The starting design was a helical minibinder of 94 residues, modelled with its second and third helices lying against the target, an Rrf2 family transcriptional regulator. All structures here were predicted, and the effect of each substitution was judged by comparing computed interfaces, with nothing measured in the laboratory.

Target sequence: MFSLTTQYAIRAVVLLAYEDNGAALGNAVLAERAQIPPAYLSKVLQGLVRSRIVESRRGVGGGFRLVQSPEEITLLDVVNAVEPIPRIQGCPLKLESHRGRLCSVHARLDKAMAQVEEVLSGATIAELLRERTRPRPLLETIPFLERSES

Starting binder sequence: GKEEELDRILEEILERAQEYSEKYGEPFAYNKARNYAYRIARALREGKSDEELRKLHLSMIRHAIDIVKYNKKEGAEEMVEFLERKRREVEALG

Folding the sequences together gives this model.
Amino acid sequence: MFSLTTQYAIRAVVLLAYEDNGAALGNAVLAERAQIPPAYLSKVLQGLVRSRIVESRRGVGGGFRLVQSPEEITLLDVVNAVEPIPRIQGCPLKLESHRGRLCSVHARLDKAMAQVEEVLSGATIAELLRERTRPRPLLETIPFLERSES
Amino acid sequence: GKEEELDRILEEILERAQEYSEKYGEPFAYNKARNYAYRIARALREGKSDEELRKLHLSMIRHAIDIVKYNKKEGAEEMVEFLERKRREVEALG
Repeated sequence: MFSLTTQYAIRAVVLLAYEDNGAALGNAVLAERAQIPPAYLSKVLQGLVRSRIVESRRGVGGGFRLVQSPEEITLLDVVNAVEPIPRIQGCPLKLESHRGRLCSVHARLDKAMAQVEEVLSGATIAELLRERTRPRPLLETIPFLERSES
Repeated sequence: GKEEELDRILEEILERAQEYSEKYGEPFAYNKARNYAYRIARALREGKSDEELRKLHLSMIRHAIDIVKYNKKEGAEEMVEFLERKRREVEALG
């Protein structure tokens, strides 16, 4: 189960991807429209900025906007920006004489994590927003998109 | 072929970025490279062209350089030099 921080990060990126012309959104607008509690917003934005998914702009008309195109951002990018999926690199048990090898239990756990990563890397934000067979993310919280008909 | 050379370059980048992450505690370039590794593997399975694969490698390197420069950890200058060399190697394959 992904943390609330990760879920809020995804909402923030999706909201910013909906903004035509790459307009920057202030903290309050972003929190309100993406329904992100203010307590989480700073942590979410810090990770997104450090990963260069989002940039902060100062001054009048400032706020946050995407630096990377929605065509280049995957869900995995967003997850890794705030809470990377843990991977298992070596067996913690002393029973194995070979360093760097995973025992059978840890190998299966790591494989499961890799499969999650592969799924999350499978589509860009832009592709997910263009899907017609599923509800669009956050559509009801972005009024100018709700006027769209099937 | 070009596909094999691109894969070798990707492996070198992943290894160096992992070392950079472990040594300097800055994981974002490594995480970005790993994301592209999944995307490149998918492109290979889908039969994408050598030029499409090359463009994915160039995009990975461009983003990794941007991340390293922005975060400015110790060792960033050497990491950028390494990444710039890999960019030139990928460009030479076009």

Along the binder's second helix, F28 rested on target R50, S51 and A81, and N31 on target N80. Binder K32 and N35 both engaged target D77, while Y38, R42 and R45 reached the stretch around target E118. On the third helix, binder S59, R62 and H63 gathered around target E72, and D66, I67 and Y70 around target R52. Each new design carried a substitution in the incumbent, the best design up to that point, and was compared with it.

With Y38→S, predicted affinity fell. The binder's tyrosine had lain across target L76, E117, E118 and S121 and made hydrogen bonds to R87 and E117, whereas serine only grazed S121. A tyrosine offers both a broad ring and a polar tip, and serine was probably too short to replace either. The starting design remained the incumbent.

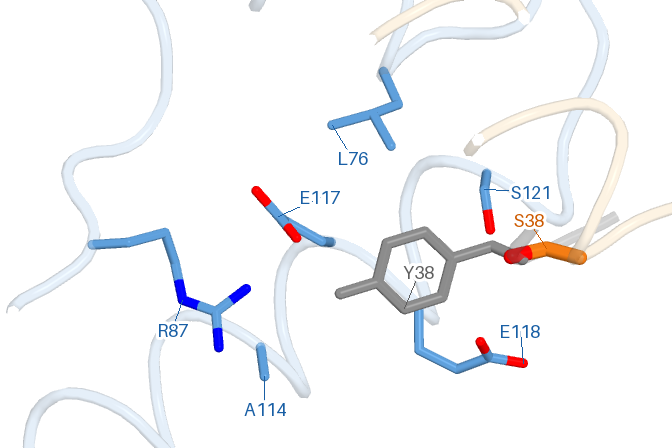
Y38→S near target L76, R87, E117, E118 and S121, with the old side chain in gray, the new one in orange and target residues in blue. Each close-up shows one of several predicted models, with close polar atoms joined by dashes; the description keeps to bonds found in a majority of the models.

The design carrying N35→S ranked higher and became the incumbent. The binder's asparagine had formed hydrogen bonds to target T74 and D77 while pressing against L76 and D77. Serine kept the bonds to both partners and the contact with L76, giving up only the packing against D77. Since it gained no new partner, one possible explanation is that a compact hydroxyl supplied the same polar interactions with less crowding.

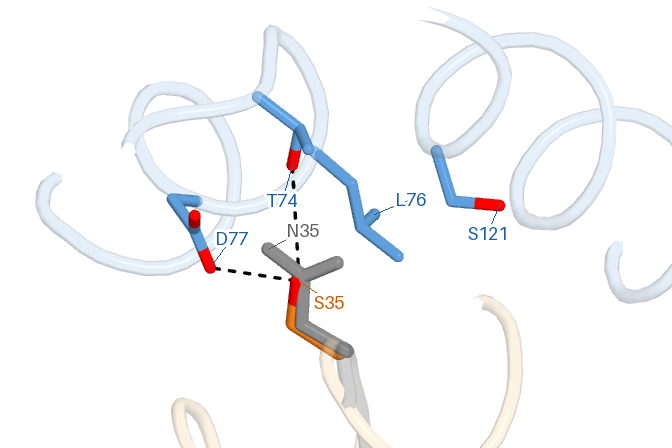
N35→S beside target T74, L76 and D77.

L14→E, in the binder's first helix, left predicted affinity essentially unchanged. The leucine had no stable contact with the target, and the glutamate formed a salt bridge with target K94. Elsewhere, binder Y38 lost its hydrogen bond to target R87. The two effects may have offset each other, or a charge pair at the edge of the site may have been worth little. The substitution was not kept.

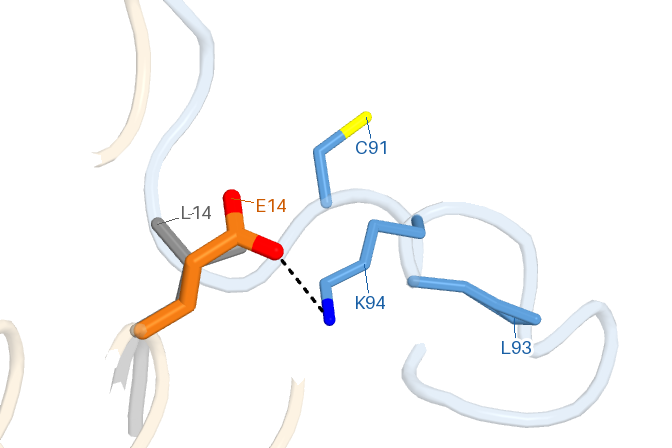
L14→E with target C91, L93 and K94.

R62→Y ranked about level with the incumbent and was set aside. The binder's arginine had made a salt bridge with target E72, while the tyrosine found no lasting partner. Binder Y70 picked up contact with target R50. The salt bridge appeared dispensable, perhaps because other binder side chains also served E72.

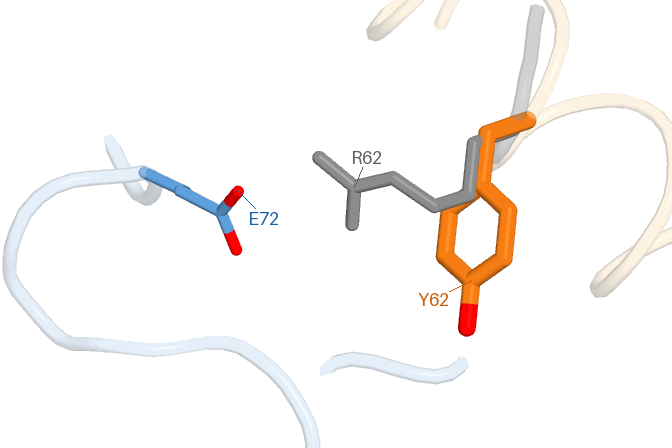
R62→Y near target E72.

S59→N made no appreciable difference to the ranking, so serine stayed. It had donated a hydrogen bond to target E72, which the longer asparagine merely brushed. This suggested that the bond contributed little on its own, as is common when water can satisfy the same groups.

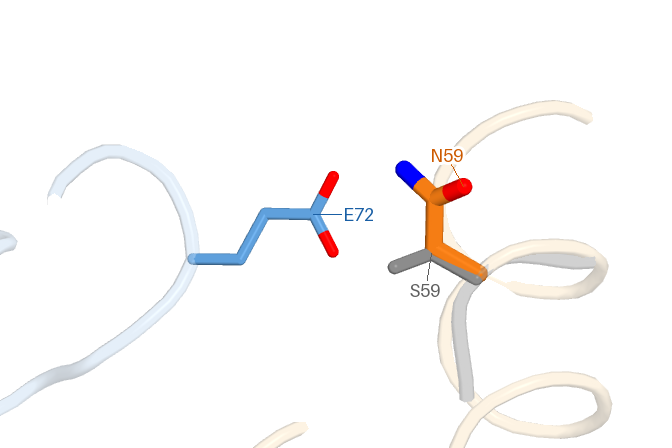
S59→N near target E72.

D66→W was predicted to impair binding and was dropped. The binder's aspartate had nestled against target R52 and formed a salt bridge with it. Tryptophan, for all its size, made only glancing contact with target R52 and V67. Other contacts shifted as well: binder K32 lost a hydrogen bond to the backbone of target E72, binder R39 gained one there, and binder R42 and Y70 added contacts with target E118 and R50, respectively. These gains did not compensate, and the likeliest reading is that R52 was better matched by a small, negatively charged partner.

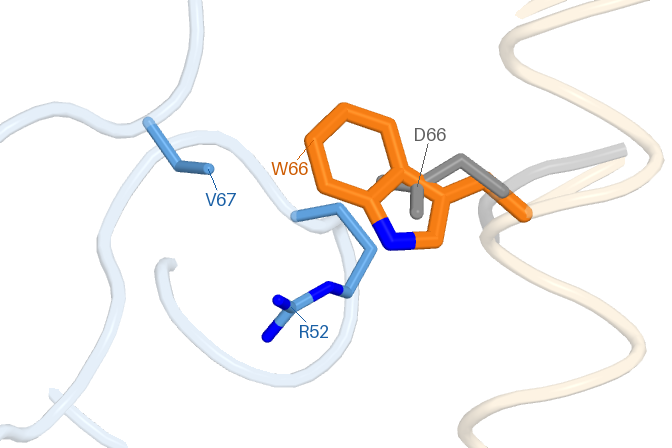
D66→W with target R52 and V67.

For R62→P, predicted affinity held steady, and the incumbent stood. The salt bridge to target E72 disappeared again, and proline made no regular contact in its place. Binder R39 gained a hydrogen bond to the backbone of target E71, while binder H63 and Y70 settled against target E72 and R50, respectively. The result supported the view that the arginine was optional. Proline usually destabilizes a helix, however, and an unchanged interface ranking says little about folding.

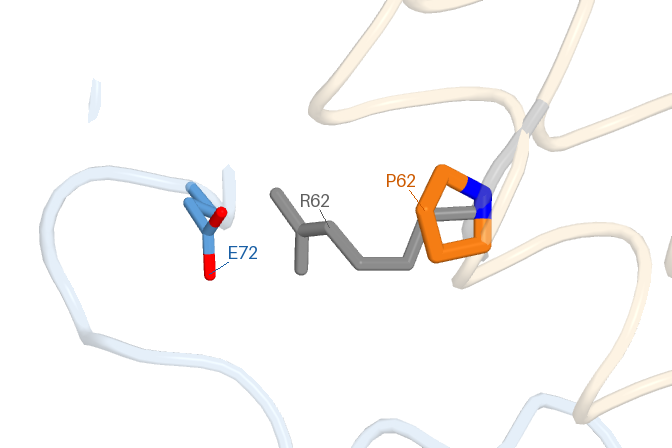
R62→P near target E72.

Predicted affinity rose with N31→Y, and this design took over as the incumbent, retaining S35. In the previous incumbent, the binder's asparagine had touched target N80 and formed a hydrogen bond to its backbone. Tyrosine gave up that bond but lay against both N80 and P84. Aromatic rings pack well on proline, so the wider contact plausibly outweighed the lost bond. An unfavorable approach between binder K73 and target R50, both positively charged, also disappeared and may have contributed.

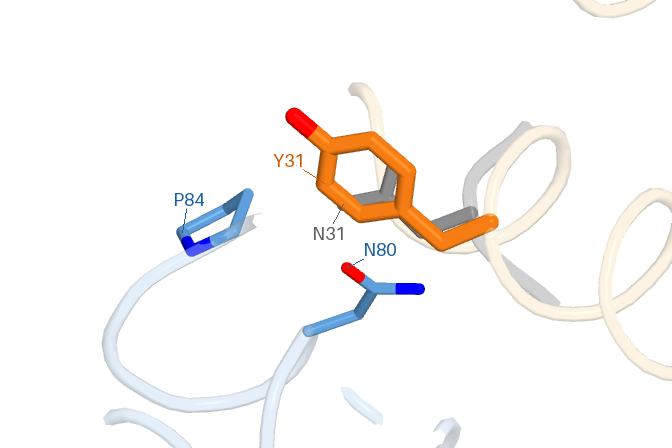
N31→Y beside target N80 and P84.

E26→D, in a binder loop, was neutral in the ranking and went no further. Glutamate had only just reached target R50, and the shorter aspartate had no consistent contact. There was apparently little interaction to lose at this position.

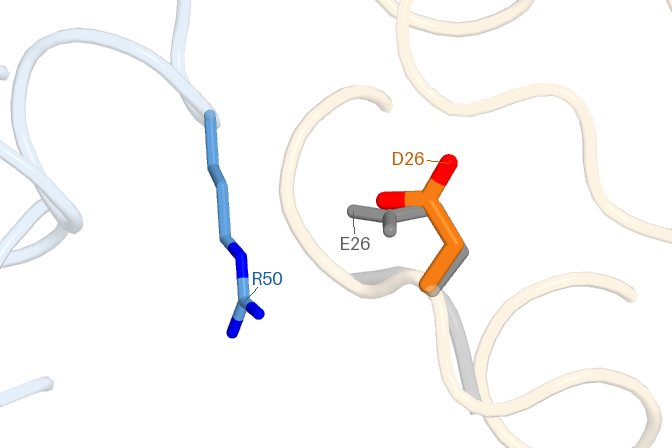
E26→D near target R50.

The design with K32→H ranked lower and was discarded. The binder's lysine had tied several parts of the target together, with hydrogen bonds to Q68 and the backbone of E72, and both packing and a salt bridge against D77. Histidine, shorter and mostly uncharged at neutral pH, maintained none of these. Hydrogen bonds from binder S35 to target T74 and from binder H63 to target E72 were also lost. New contacts from binder R39, R42 and Y70 did not make up the deficit, suggesting that the lysine's reach and charge helped organize this polar region.

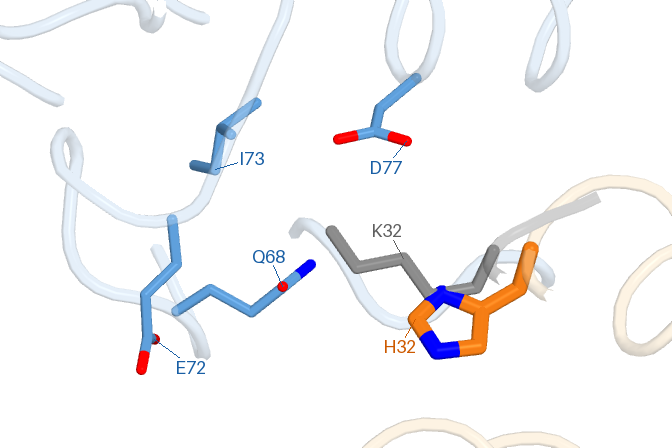
K32→H among target Q68, E72, I73 and D77.

R42→Q neither raised nor lowered predicted affinity to any clear extent, and arginine was retained. In the incumbent it made hydrogen bonds to the backbone of target E118 and S121 and rested on G122. Glutamine only skimmed S121 and G122. The contacts alone did not explain why this loss was tolerated.

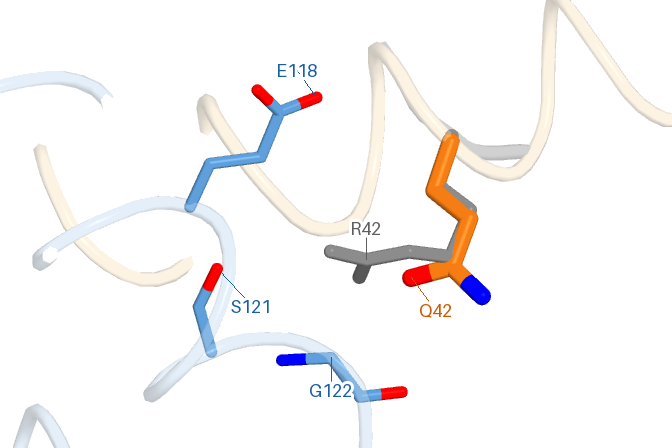
R42→Q with target E118, S121 and G122.

R45→K ranked much the same as the incumbent and did not replace it. The binder's arginine had formed a salt bridge with target E118, but lysine, despite sharing its charge, did not hold on to the target. The pairing therefore seemed to add little.

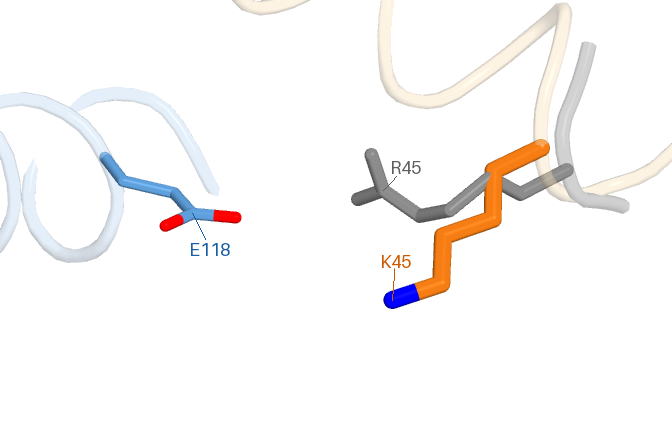
R45→K near target E118.

With R45→N, the ranking again barely moved, leaving the incumbent in place. Asparagine lacked both the charge and the salt bridge to target E118, and it found no other partner, although binder Q18 gained a hydrogen bond to target Q89. Taken together, the lysine and asparagine designs implied that position 45 needed neither the bridge nor a positive charge.

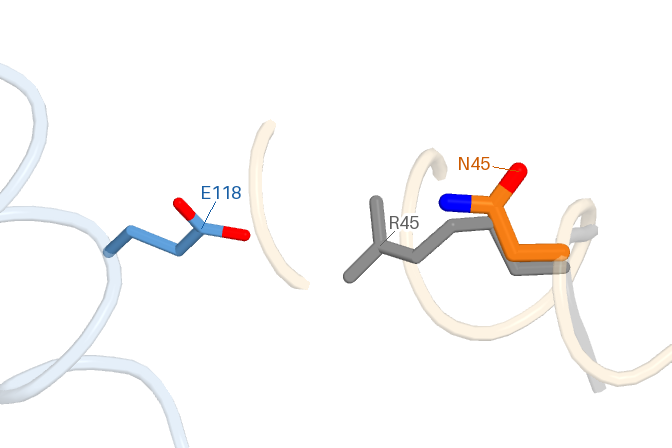
R45→N near target E118.

E22→R had no clear effect on predicted binding and was not carried forward. Neither side chain at this position in the binder's first helix made sustained contact with the target, which probably explains why even a charge reversal passed unnoticed.

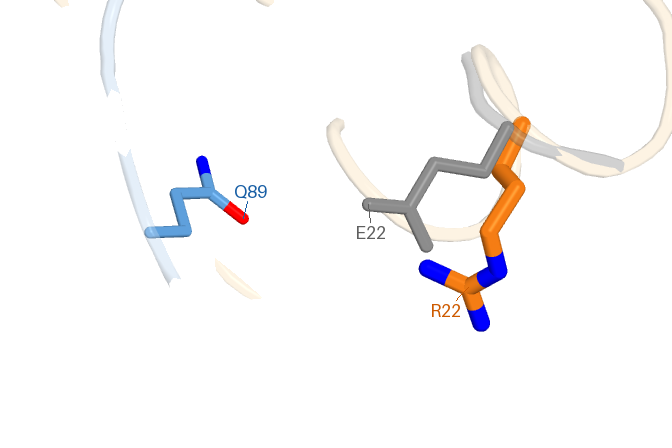
E22→R in the vicinity of target Q89.

The Y70→W design ranked on a par with the incumbent, which kept its tyrosine. Both binder side chains lay against target V49 and R52. Either ring could apparently cover the valine and the long arginine side chain, and the larger one reached no additional partner.

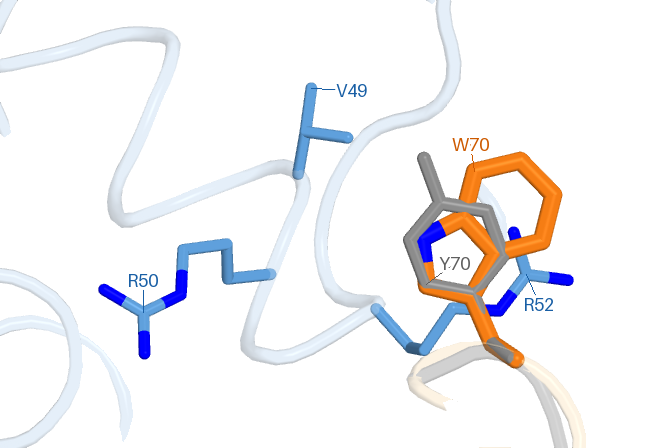
Y70→W with target V49, R50 and R52.

Y31→F left predicted affinity about where it was, so tyrosine remained. Phenylalanine sat on target N80 and P84 just as tyrosine had. Because the two differ only by a hydroxyl, this comparison pointed to the ring as the useful feature at binder position 31.

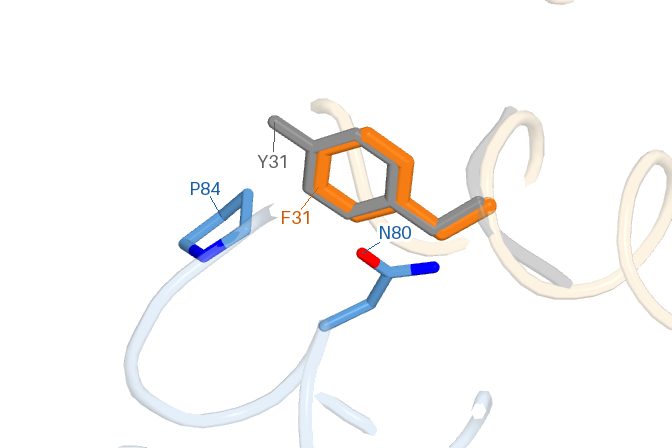
Y31→F beside target N80 and P84.

The best design overall carried N35→S + N31→Y. It ranked far higher than the starting design, and its interface was predicted with confidence.

Final binder sequence: GKEEELDRILEEILERAQEYSEKYGEPFAYYKARSYAYRIARALREGKSDEELRKLHLSMIRHAIDIVKYNKKEGAEEMVEFLERKRREVEALG

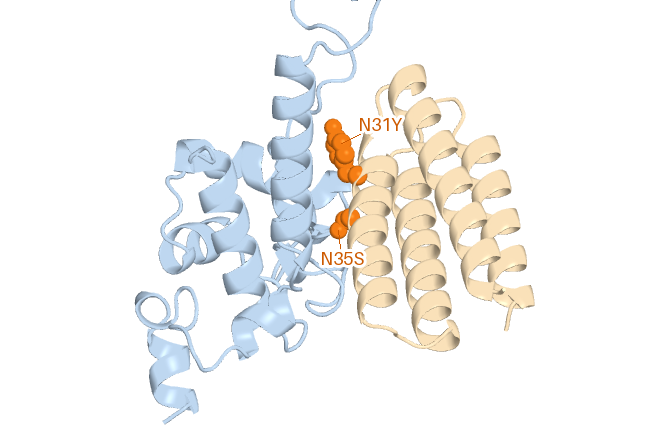
The final complex, with the target in pale blue, the binder in pale orange and the side chains that differ from the start as orange spheres.

Against this target, the predictions favored a second helix that combined aromatic packing with well-fitted polar groups. Binder position 31 did best with an aromatic ring, tyrosine or phenylalanine, over target N80 and P84. Position 32 favored a long, positive lysine reaching target D77, Q68 and the E72 backbone. At position 35, a small serine was preferred to asparagine beside target T74 and D77, and at position 38 a large tyrosine suited the surface from target L76 to S121. On the third helix, aspartate at 66 complemented target R52, while either tyrosine or tryptophan at 70 covered V49 and R52. Binder F28, R34, H63, I67 and N71 also contacted the target but were never varied, so their importance remained unknown.

The predictions argued against shrinking binder Y38 to serine, exchanging K32 for histidine, or replacing D66 with a bulky tryptophan. They were indifferent to the substitutions tried at binder positions 14, 22, 26, 42, 45, 59 and 62, even where a salt bridge was made or broken. They thus favored preserving the charge pairs with target D77 and R52 and fitting side chains to the surface around N80, P84 and T74 over adding charge pairs at the margins.